The target was a bacterial DUF503 domain-containing protein.

Target sequence: MKAYLGLYTARLETPARSLKEKRALIKPALERLKARFPVSAARLYGLDAWGYEVVGFTLLGNDPAWVEETMRAAARFLAEAGGFQVALEEFRLEAFELDGLL

Starting minibinder: DEEAKKLLERFAEAFARIAEKIIEKYSKIGDKKLLAEKLKINIELAHAFNMHFAKNMKKQGYDMDELEKILEERRKEKLKAVEDWFKEENQ

In silico complex, binder last:
């Protein structure tokens, strides 16, 4: 049985002038994303940097079209959340076998 | 549980393939800081995914405590390996 793992990362750029302000913009956006889409989302890199950080989310499914469309919709939702600009986004779709799970 | 272990090994293989592609792509650019950054991002994304998987398995009644400990140790080892590589190349 094949499974498909959708992987998305993006650099979020923000005018926030403190780490607390940056977290206050990004963390709620990721929570809204997880509430709307069946993705696992996290802050990944640059948590101690001013002006940006990298976030990502993943989706595992058995239908590659559904995974791709859902991941694209989630990426659009993130871009529309406000308070930051999405840059350097990358999307990957990895297929693999789930033998031994059934 | 053997099913959970097999699935995590499949996930590890997928993230390893991504790491290989990152190395191939960004080694050609010659920006060592950017390469280290991309590898760390991949490690953190893999960890976030694996912890999400573990959380879902716990909701289904599986005991994932030892596996979560192993995953955190692997994350730290991989991050340290990338950092050590970066420091050696910059000395």
């Amino acid at each position: 049985m094949k499974a498909y793992l959708g992987l998305y990362t993006a650099r979020l750029e923000t005018p926030a002038r403190s780490l607390k302000e940056k977290r206050a913009l990004i963390k709620p956006a990721l929570e809204r994303l997880k509430a709307r889409f069946p993705v696992s989302a996290a802050r990944l890199y640059g948590l101690d940097a001013w002006g940006y950080e990298v976030v990502g989310f993943t989706l595992l499914g058995n239908d590659p079209a559904w995974v791709e469309e859902t991941m694209r919709a989630a990426a659009r939702f993130l871009a529309e959340a406000g308070g930051f600009q999405v840059a350097l986004e990358e999307f990957r779709l990895e297929a693999f076998e789930l033998d031994g799970l059934l | 549980d053997e099913e959970a272990k097999k699935l995590l090994e499949r996930f590890a293989e997928a993230f390893a393939r991504i790491a290989e592609k990152i190395i191939e792509k960004y080694s050609k650019i010659g920006d060592k800081k950017l390469l280290a950054e991309k590898l760390k991002i991949n490690i953190e994304l893999a960890h976030a995914f694996n912890m999400h998987f573990a959380k879902n398995m716990k909701k289904q009644g599986y005991d994932m405590d030892e596996l979560e400990k192993i995953l955190e140790e692997r994350r730290k080892e991989k991050l340290k390996a990338v950092e050590d590589w970066f420091k050696e190349e910059n000395q």

Nothing was measured in a lab; every structure and outcome here was computed.

Round 1 combined p.Phe15Ile, p.Glu37Asp and p.Ile41Val. In binder helix 1, Phe15 had rested on target Leu5 and Leu7. In helix 2, Glu37 had touched target Tyr45, and Ile41 target Thr9, Tyr45 and Val54. Predicted affinity fell sharply, and the starting sequence remained the working design. No reliable binding pose emerged. All three side chains had shrunk, so they may have left gaps against the target's strands.

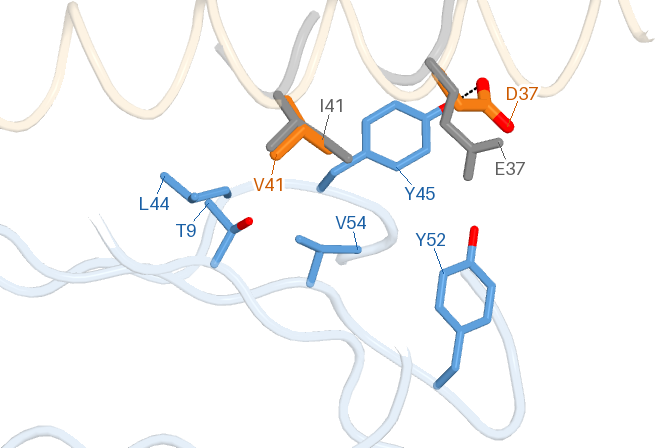
p.Ile41Val and p.Glu37Asp near target Thr9, Tyr45 and Val54, with old side chains gray, new ones orange and target residues blue. Only one of the repeated predictions is pictured each time, with dashes for its possible hydrogen bonds; only those that persist from model to model count as bonds in the text.

Round 2 made p.Ile18Val in helix 1, where isoleucine had lain against target Arg92 and Glu94. The change seemed to help predicted binding and entered the working design. Valine kept both contacts, and binder Lys6 now reached target Leu101. The smaller side chain may have let the helix settle differently, though the contacts gave no clear explanation.

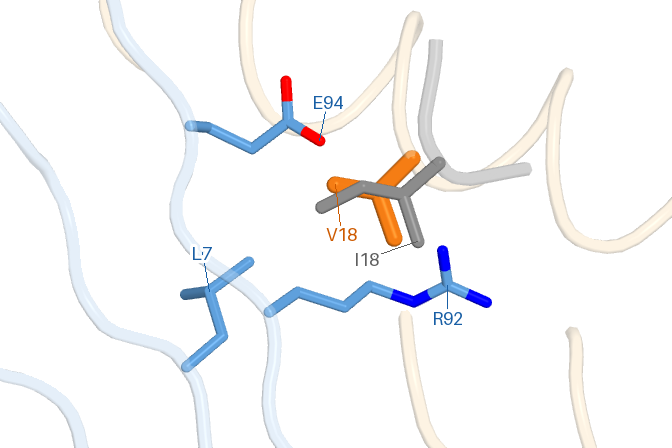
p.Ile18Val with target Leu7, Arg92 and Glu94.

Round 3 brought together p.Arg10Lys, p.Ala48Glu and p.Lys78Leu. Arg10 had leaned on target Phe96, Ala48 had grazed target Ser40 and Ala42, and Lys78, in helix 3, had no steady partner. The computed effect on binding was favorable, and all three were carried forward. Lys10 stayed on Phe96 and Leu78 stayed clear of the target, while Glu48 hydrogen-bonded to Ser40 and packed against target Ala41 and Ala42. That longer, polar side chain was a plausible source of the gain, but it was not tested alone.

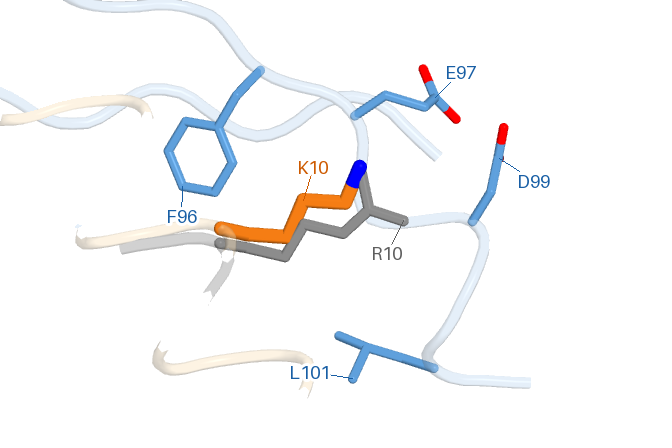
p.Arg10Lys with target Phe96, Glu97 and Leu101.

Round 4 tested p.His52Thr in helix 2, where histidine had sat against target Ser40. Predicted affinity was essentially unchanged, so His52 stayed. Threonine touched and hydrogen-bonded to Ser40, the binder's Glu48 backbone also bonded to that serine, and binder Lys25 paired with target Glu90. However, binder Val18 lost target Arg92 and binder Phe49 lost target Thr58, so gains and losses may have cancelled.

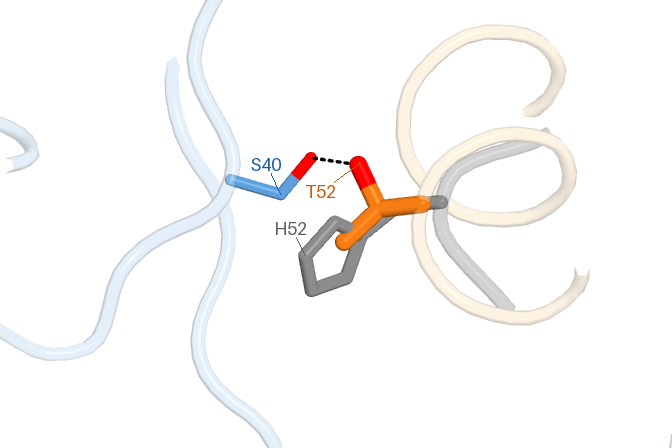
p.His52Thr beside target Ser40.

Round 5 introduced p.Lys10Arg, p.Ile41Glu and p.Leu45Phe. Lys10 had touched target Phe96, and Ile41 target Thr9, Tyr45 and Val54. Leu45, in helix 2, had nestled among target Leu7, Leu44, Gly56, Phe57 and Thr58. The changes seemed to hurt predicted binding badly and were dropped. The model could not place the binder with confidence. Arginine had been accommodated at position 10 before, so the likelier causes were a charge on a largely nonpolar patch at 41 and a ring too bulky for the site at 45.

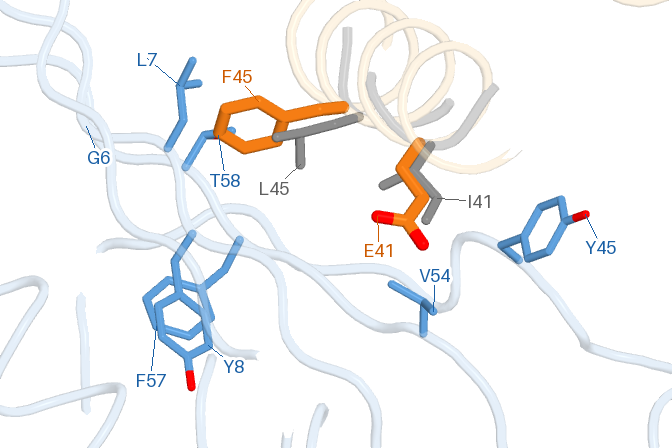
p.Leu45Phe and p.Ile41Glu overlaid on the earlier pose, near target Leu7, Tyr45, Val54 and Thr58.

Round 6 made p.Phe49Pro in helix 2, whose ring had covered target Leu5, Thr58 and Leu60. The computed effect on binding was strongly unfavorable, and Phe49 was retained. No dependable pose was found. Proline lacks the backbone NH that a helix needs, so it probably distorted this helix as well as removing the ring.

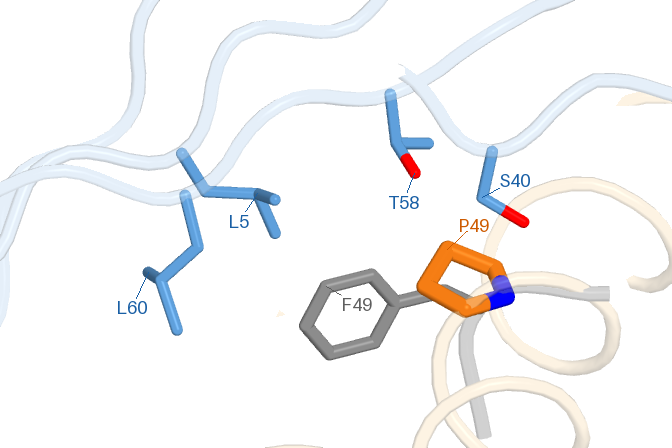
p.Phe49Pro overlaid on the earlier pose, with target Leu5, Thr58 and Leu60.

Round 7 combined p.Lys21Glu, p.His52Thr and p.Glu72Lys. Lys21, in helix 1, had formed a salt bridge with target Glu94, His52 had touched target Ser40, and Glu72, in helix 3, had no lasting contact. Predicted affinity stayed about level, and none was kept. Glu21 paired with target Arg92 but sat near the like charge of Glu94. Thr52 again bonded to Ser40, Lys72 found no partner, and binder Lys10 reached target Leu101. With opposite charges side by side on the target, position 21 apparently could pair either way.

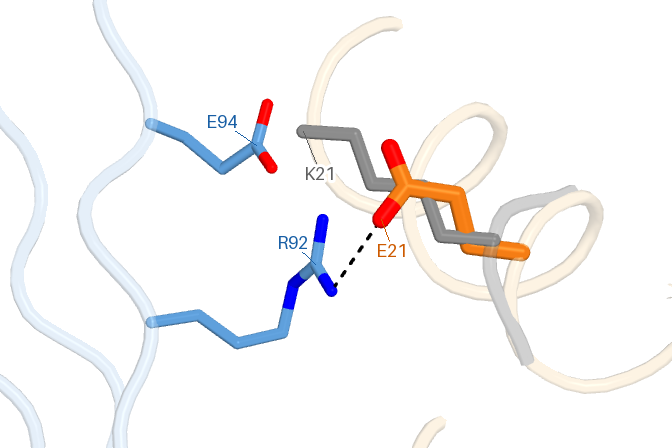
p.Lys21Glu with target Arg92 and Glu94.

Round 8 paired p.Lys21Glu and p.His52Thr with p.Phe49His. The old residues had contacted target Glu94, Ser40 and the Leu5, Thr58 and Leu60 patch, respectively. The set seemed to do little to predicted binding and was not adopted. Glu21 and Thr52 again engaged Arg92 and Ser40, and binder Ala14 touched Glu94. His49 gave up both leucines but packed on Thr58 and hydrogen-bonded to it. A helix-compatible ring with a polar partner may have been enough here.

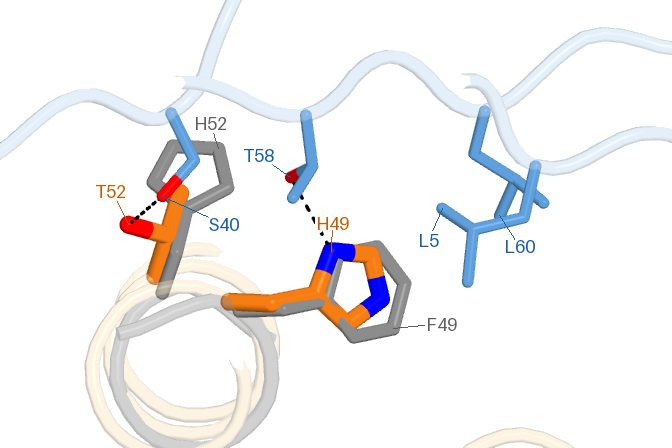
p.Phe49His and p.His52Thr with target Leu5, Ser40, Thr58 and Leu60.

Round 9 tested p.Glu48Lys in helix 2. The glutamate had hydrogen-bonded to target Ser40 and lain against target Ala41 and Ala42. The computed effect on binding was unfavorable, so Glu48 stayed. Lysine kept only Ala42, and binder Leu45 lost target Phe57. Lysine's side chain cannot accept a hydrogen bond, which suggested that an acceptor facing Ser40 was useful.

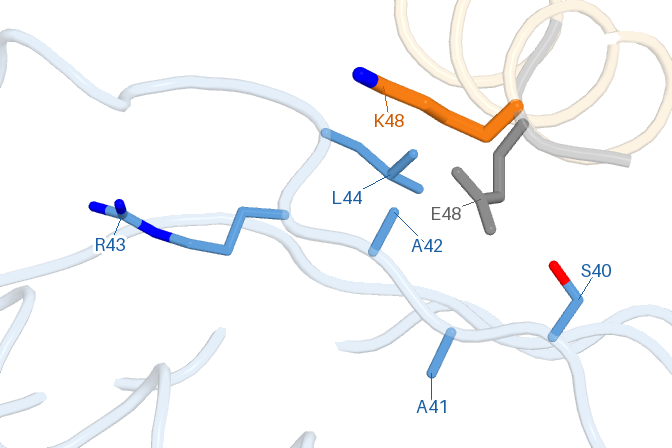
p.Glu48Lys with target Ser40, Ala41 and Ala42.

Round 10 introduced p.Lys6Arg, p.Lys10Glu and p.Leu45Ser. Lys6 had brushed target Gly100, Lys10 had rested on target Phe96, and Leu45 had filled the site between target Leu7, Leu44 and Thr58. Predicted affinity dropped steeply, and the changes were discarded. The complex had no trustworthy pose. Small, polar serine probably left the nonpolar site unfilled, although the charge reversal at position 10 could also have contributed.

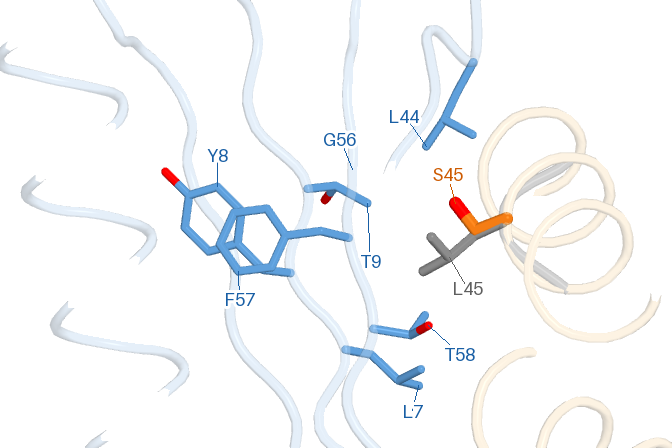
p.Leu45Ser overlaid on the earlier pose, among target Leu7, Leu44, Gly56 and Thr58.

Round 11 made p.Glu3Lys, p.Leu7Arg and p.Glu44Pro. In helix 1, Glu3 had skimmed target Leu101 and binder Leu7 had packed against it; in helix 2, Glu44 had touched target Leu44. The changes seemed to do great harm to predicted binding and were not kept. The binder shifted, and none of the new residues held a steady contact. Binder Lys10 lost target Phe96, while binder Arg17 and Glu48 lost their hydrogen bonds to target Ala95 and Ser40. A proline inside helix 2 or a charge facing Leu101 could each have been responsible.

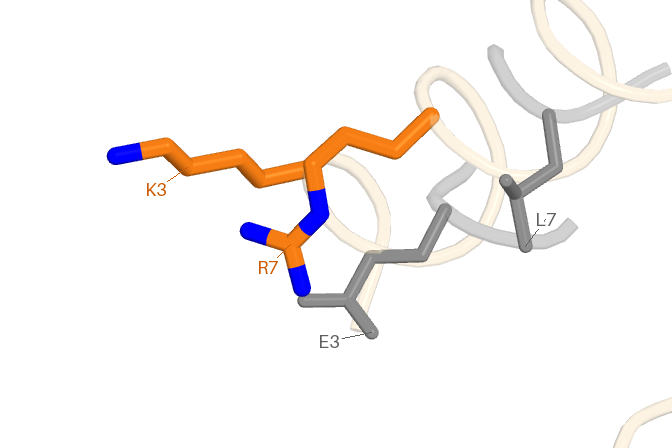
p.Leu7Arg and p.Glu3Lys, with the old binder overlaid on the new pose.

Round 12 tested p.Glu37Gln in helix 2, where glutamate had lain against target Tyr45. The computed effect on binding was neutral, and Glu37 remained. Glutamine kept that contact, although binder Leu7 lost target Leu101. The two side chains are similar in length, so packing on the tyrosine probably did not depend on charge.

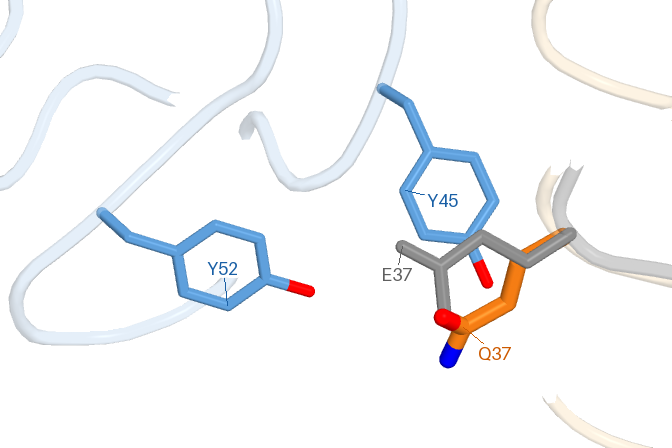
p.Glu37Gln with target Tyr45 and Tyr52.

Round 13 made p.Leu7Phe in helix 1, where leucine had touched target Leu101. Predicted affinity barely moved, and the working design was left as it was. Phenylalanine reached both Leu98 and Leu101 of the target. This region near the target's C-terminus appeared to have room for a larger nonpolar group without rewarding it.

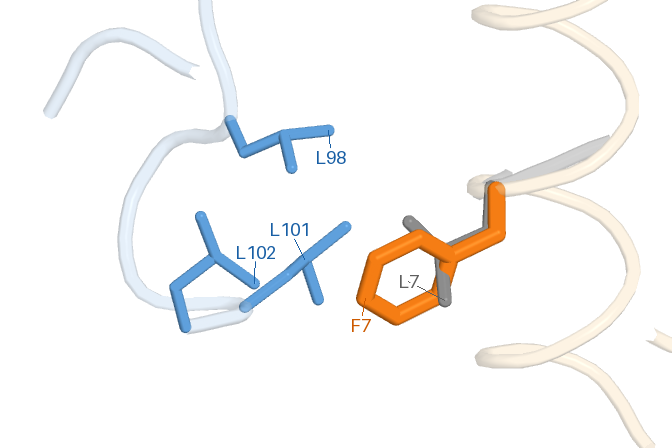
p.Leu7Phe with target Leu98, Leu101 and Leu102.

Round 14 combined p.Glu37Arg, p.Glu44Met and p.Leu45Lys, all in helix 2. Glu37 had touched target Tyr45, Glu44 target Leu44, and Leu45 the site around target Gly56. The changes seemed to damage predicted binding severely and were dropped. No convincing pose was obtained. Burying a lysine charge among the target's leucines would be costly, making position 45 the main suspect, though the other two could not be cleared.

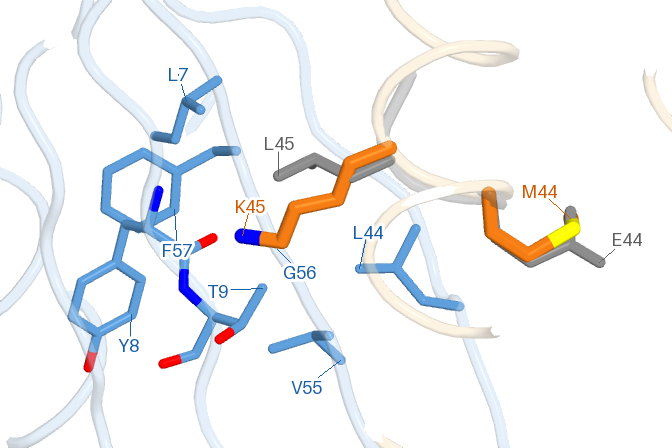
p.Leu45Lys and p.Glu44Met overlaid on the earlier pose, near target Leu7, Leu44 and Gly56.

Round 15 tested p.Lys21Asn, at the lysine that had paired with target Glu94. The computed effect on binding was neutral, so Lys21 stayed. Asparagine only grazed target Arg92 and Glu94, while binder Leu7 picked up target Leu98. As with glutamate at this position, the original salt bridge appeared dispensable, perhaps because binder Arg17 also paired with Glu94 in the working design.

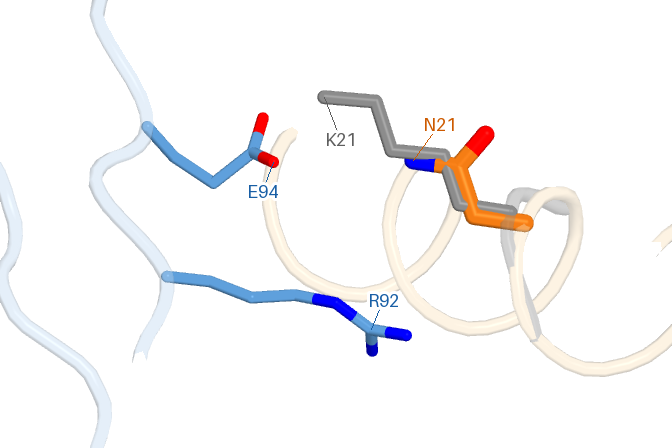
p.Lys21Asn with target Arg92 and Glu94.

Round 16 introduced p.Ala14Ile, p.Lys21Arg and p.Leu45Asn. Ala14 had lightly touched target Glu94 and Phe96, Lys21 had bridged to Glu94, and Leu45 had sat against target Leu7, Leu44 and Gly56 to Thr58. Predicted affinity was greatly reduced, and none was carried forward. The binder's placement became uncertain. Position 21 had been tolerant, so a polar amide in the nonpolar site at 45, or crowding at 14, seemed more likely to blame.

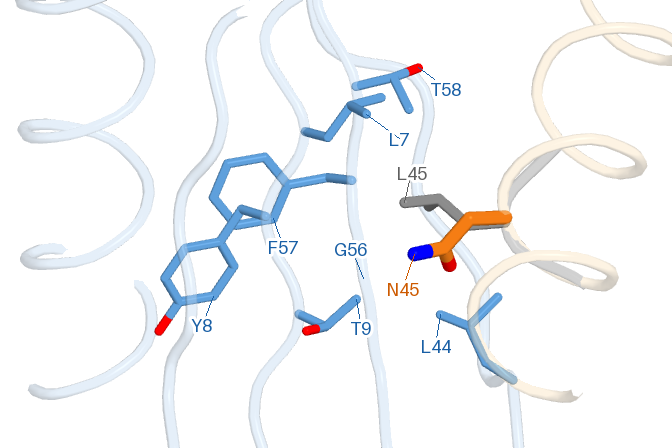
p.Leu45Asn overlaid on the earlier pose, among target Leu7, Leu44, Phe57 and Thr58.

Round 17 made p.Leu7Val, at the binder leucine that had met target Leu101. The change seemed to make little difference to predicted binding and was not adopted. Valine touched target Leu98 instead, as did binder Lys10, and binder Ala14 settled against target Phe96. Together with the phenylalanine result, this suggested that nonpolar side chains of several sizes fitted here.

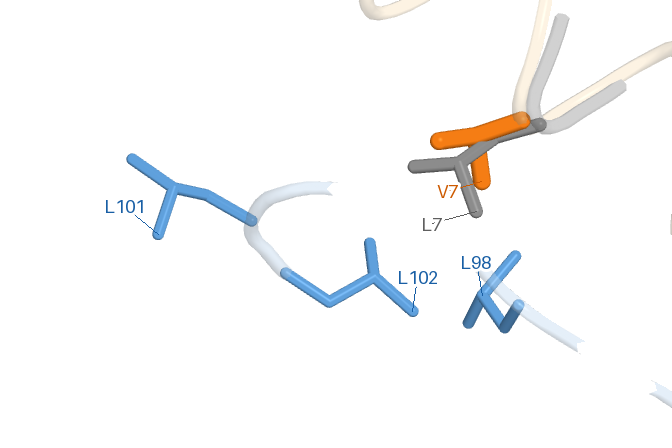
p.Leu7Val with target Leu98, Leu101 and Leu102.

Round 18 combined p.Lys6Thr, p.Arg17Ile and p.Leu45Ser. Lys6 had brushed target Gly100, and Leu45 had occupied the site around target Gly56. Arg17 had formed a salt bridge with target Glu94 and a hydrogen bond to the backbone of target Ala95. The computed effect on binding was highly unfavorable, and the set was discarded. No pose could be assigned reliably. Isoleucine could make neither of arginine's polar bonds, and serine could not replace leucine's packing; either loss may have sufficed.

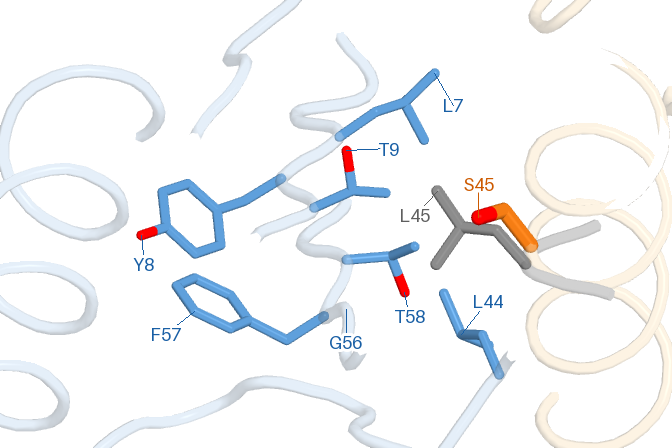
p.Leu45Ser overlaid on the earlier pose, near target Leu7, Leu44, Gly56 and Phe57.

The best design overall was the working design from round 3, carrying p.Arg10Lys, p.Ile18Val, p.Ala48Glu and p.Lys78Leu. It had a confidently modelled interface and was predicted to bind better than the start.

Final sequence: DEEAKKLLEKFAEAFARVAEKIIEKYSKIGDKKLLAEKLKINIELAHEFNMHFAKNMKKQGYDMDELEKILEERRKELLKAVEDWFKEENQ

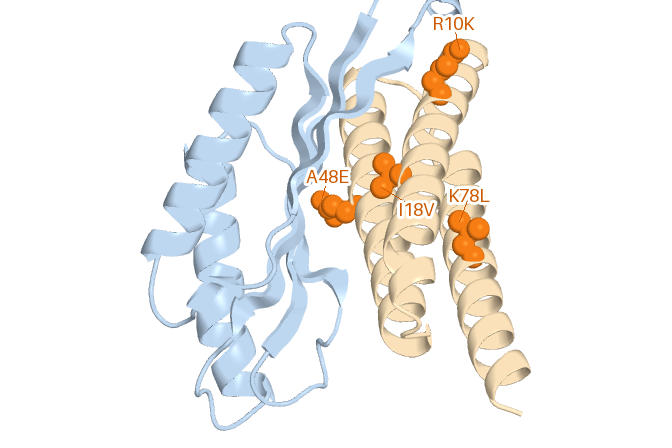
The whole final complex, with the target pale blue, the binder pale orange and side chains that differ from the start as orange spheres.

The predictions favored two helices laid across the target's strands around a nonpolar center. Binder Leu45 sat among target Leu7, Leu44 and Gly56 to Thr58, and binder Ile41 covered target Thr9, Tyr45 and Val54. Every variant that altered either fared far worse, although always with other changes present. Binder Phe11 and Phe15 extended the packing over target Leu5, Leu7, Leu60 and Phe96. Position 49 suited a ring, with histidine tolerated in one combination.

Around that center, the predictions favored valine over isoleucine at binder position 18, and glutamate over lysine at 48, facing target Ser40. Binder Arg17 supplied polar bonds to target Glu94 and Ala95, but was never tested alone. Binder positions 21, 37 and 52 accepted other polar residues, and position 7 other nonpolar ones, without predicted gain. They argued against proline in helix 2, against smaller or charged residues at 41, and against small, polar, charged or bulkier replacements for Leu45.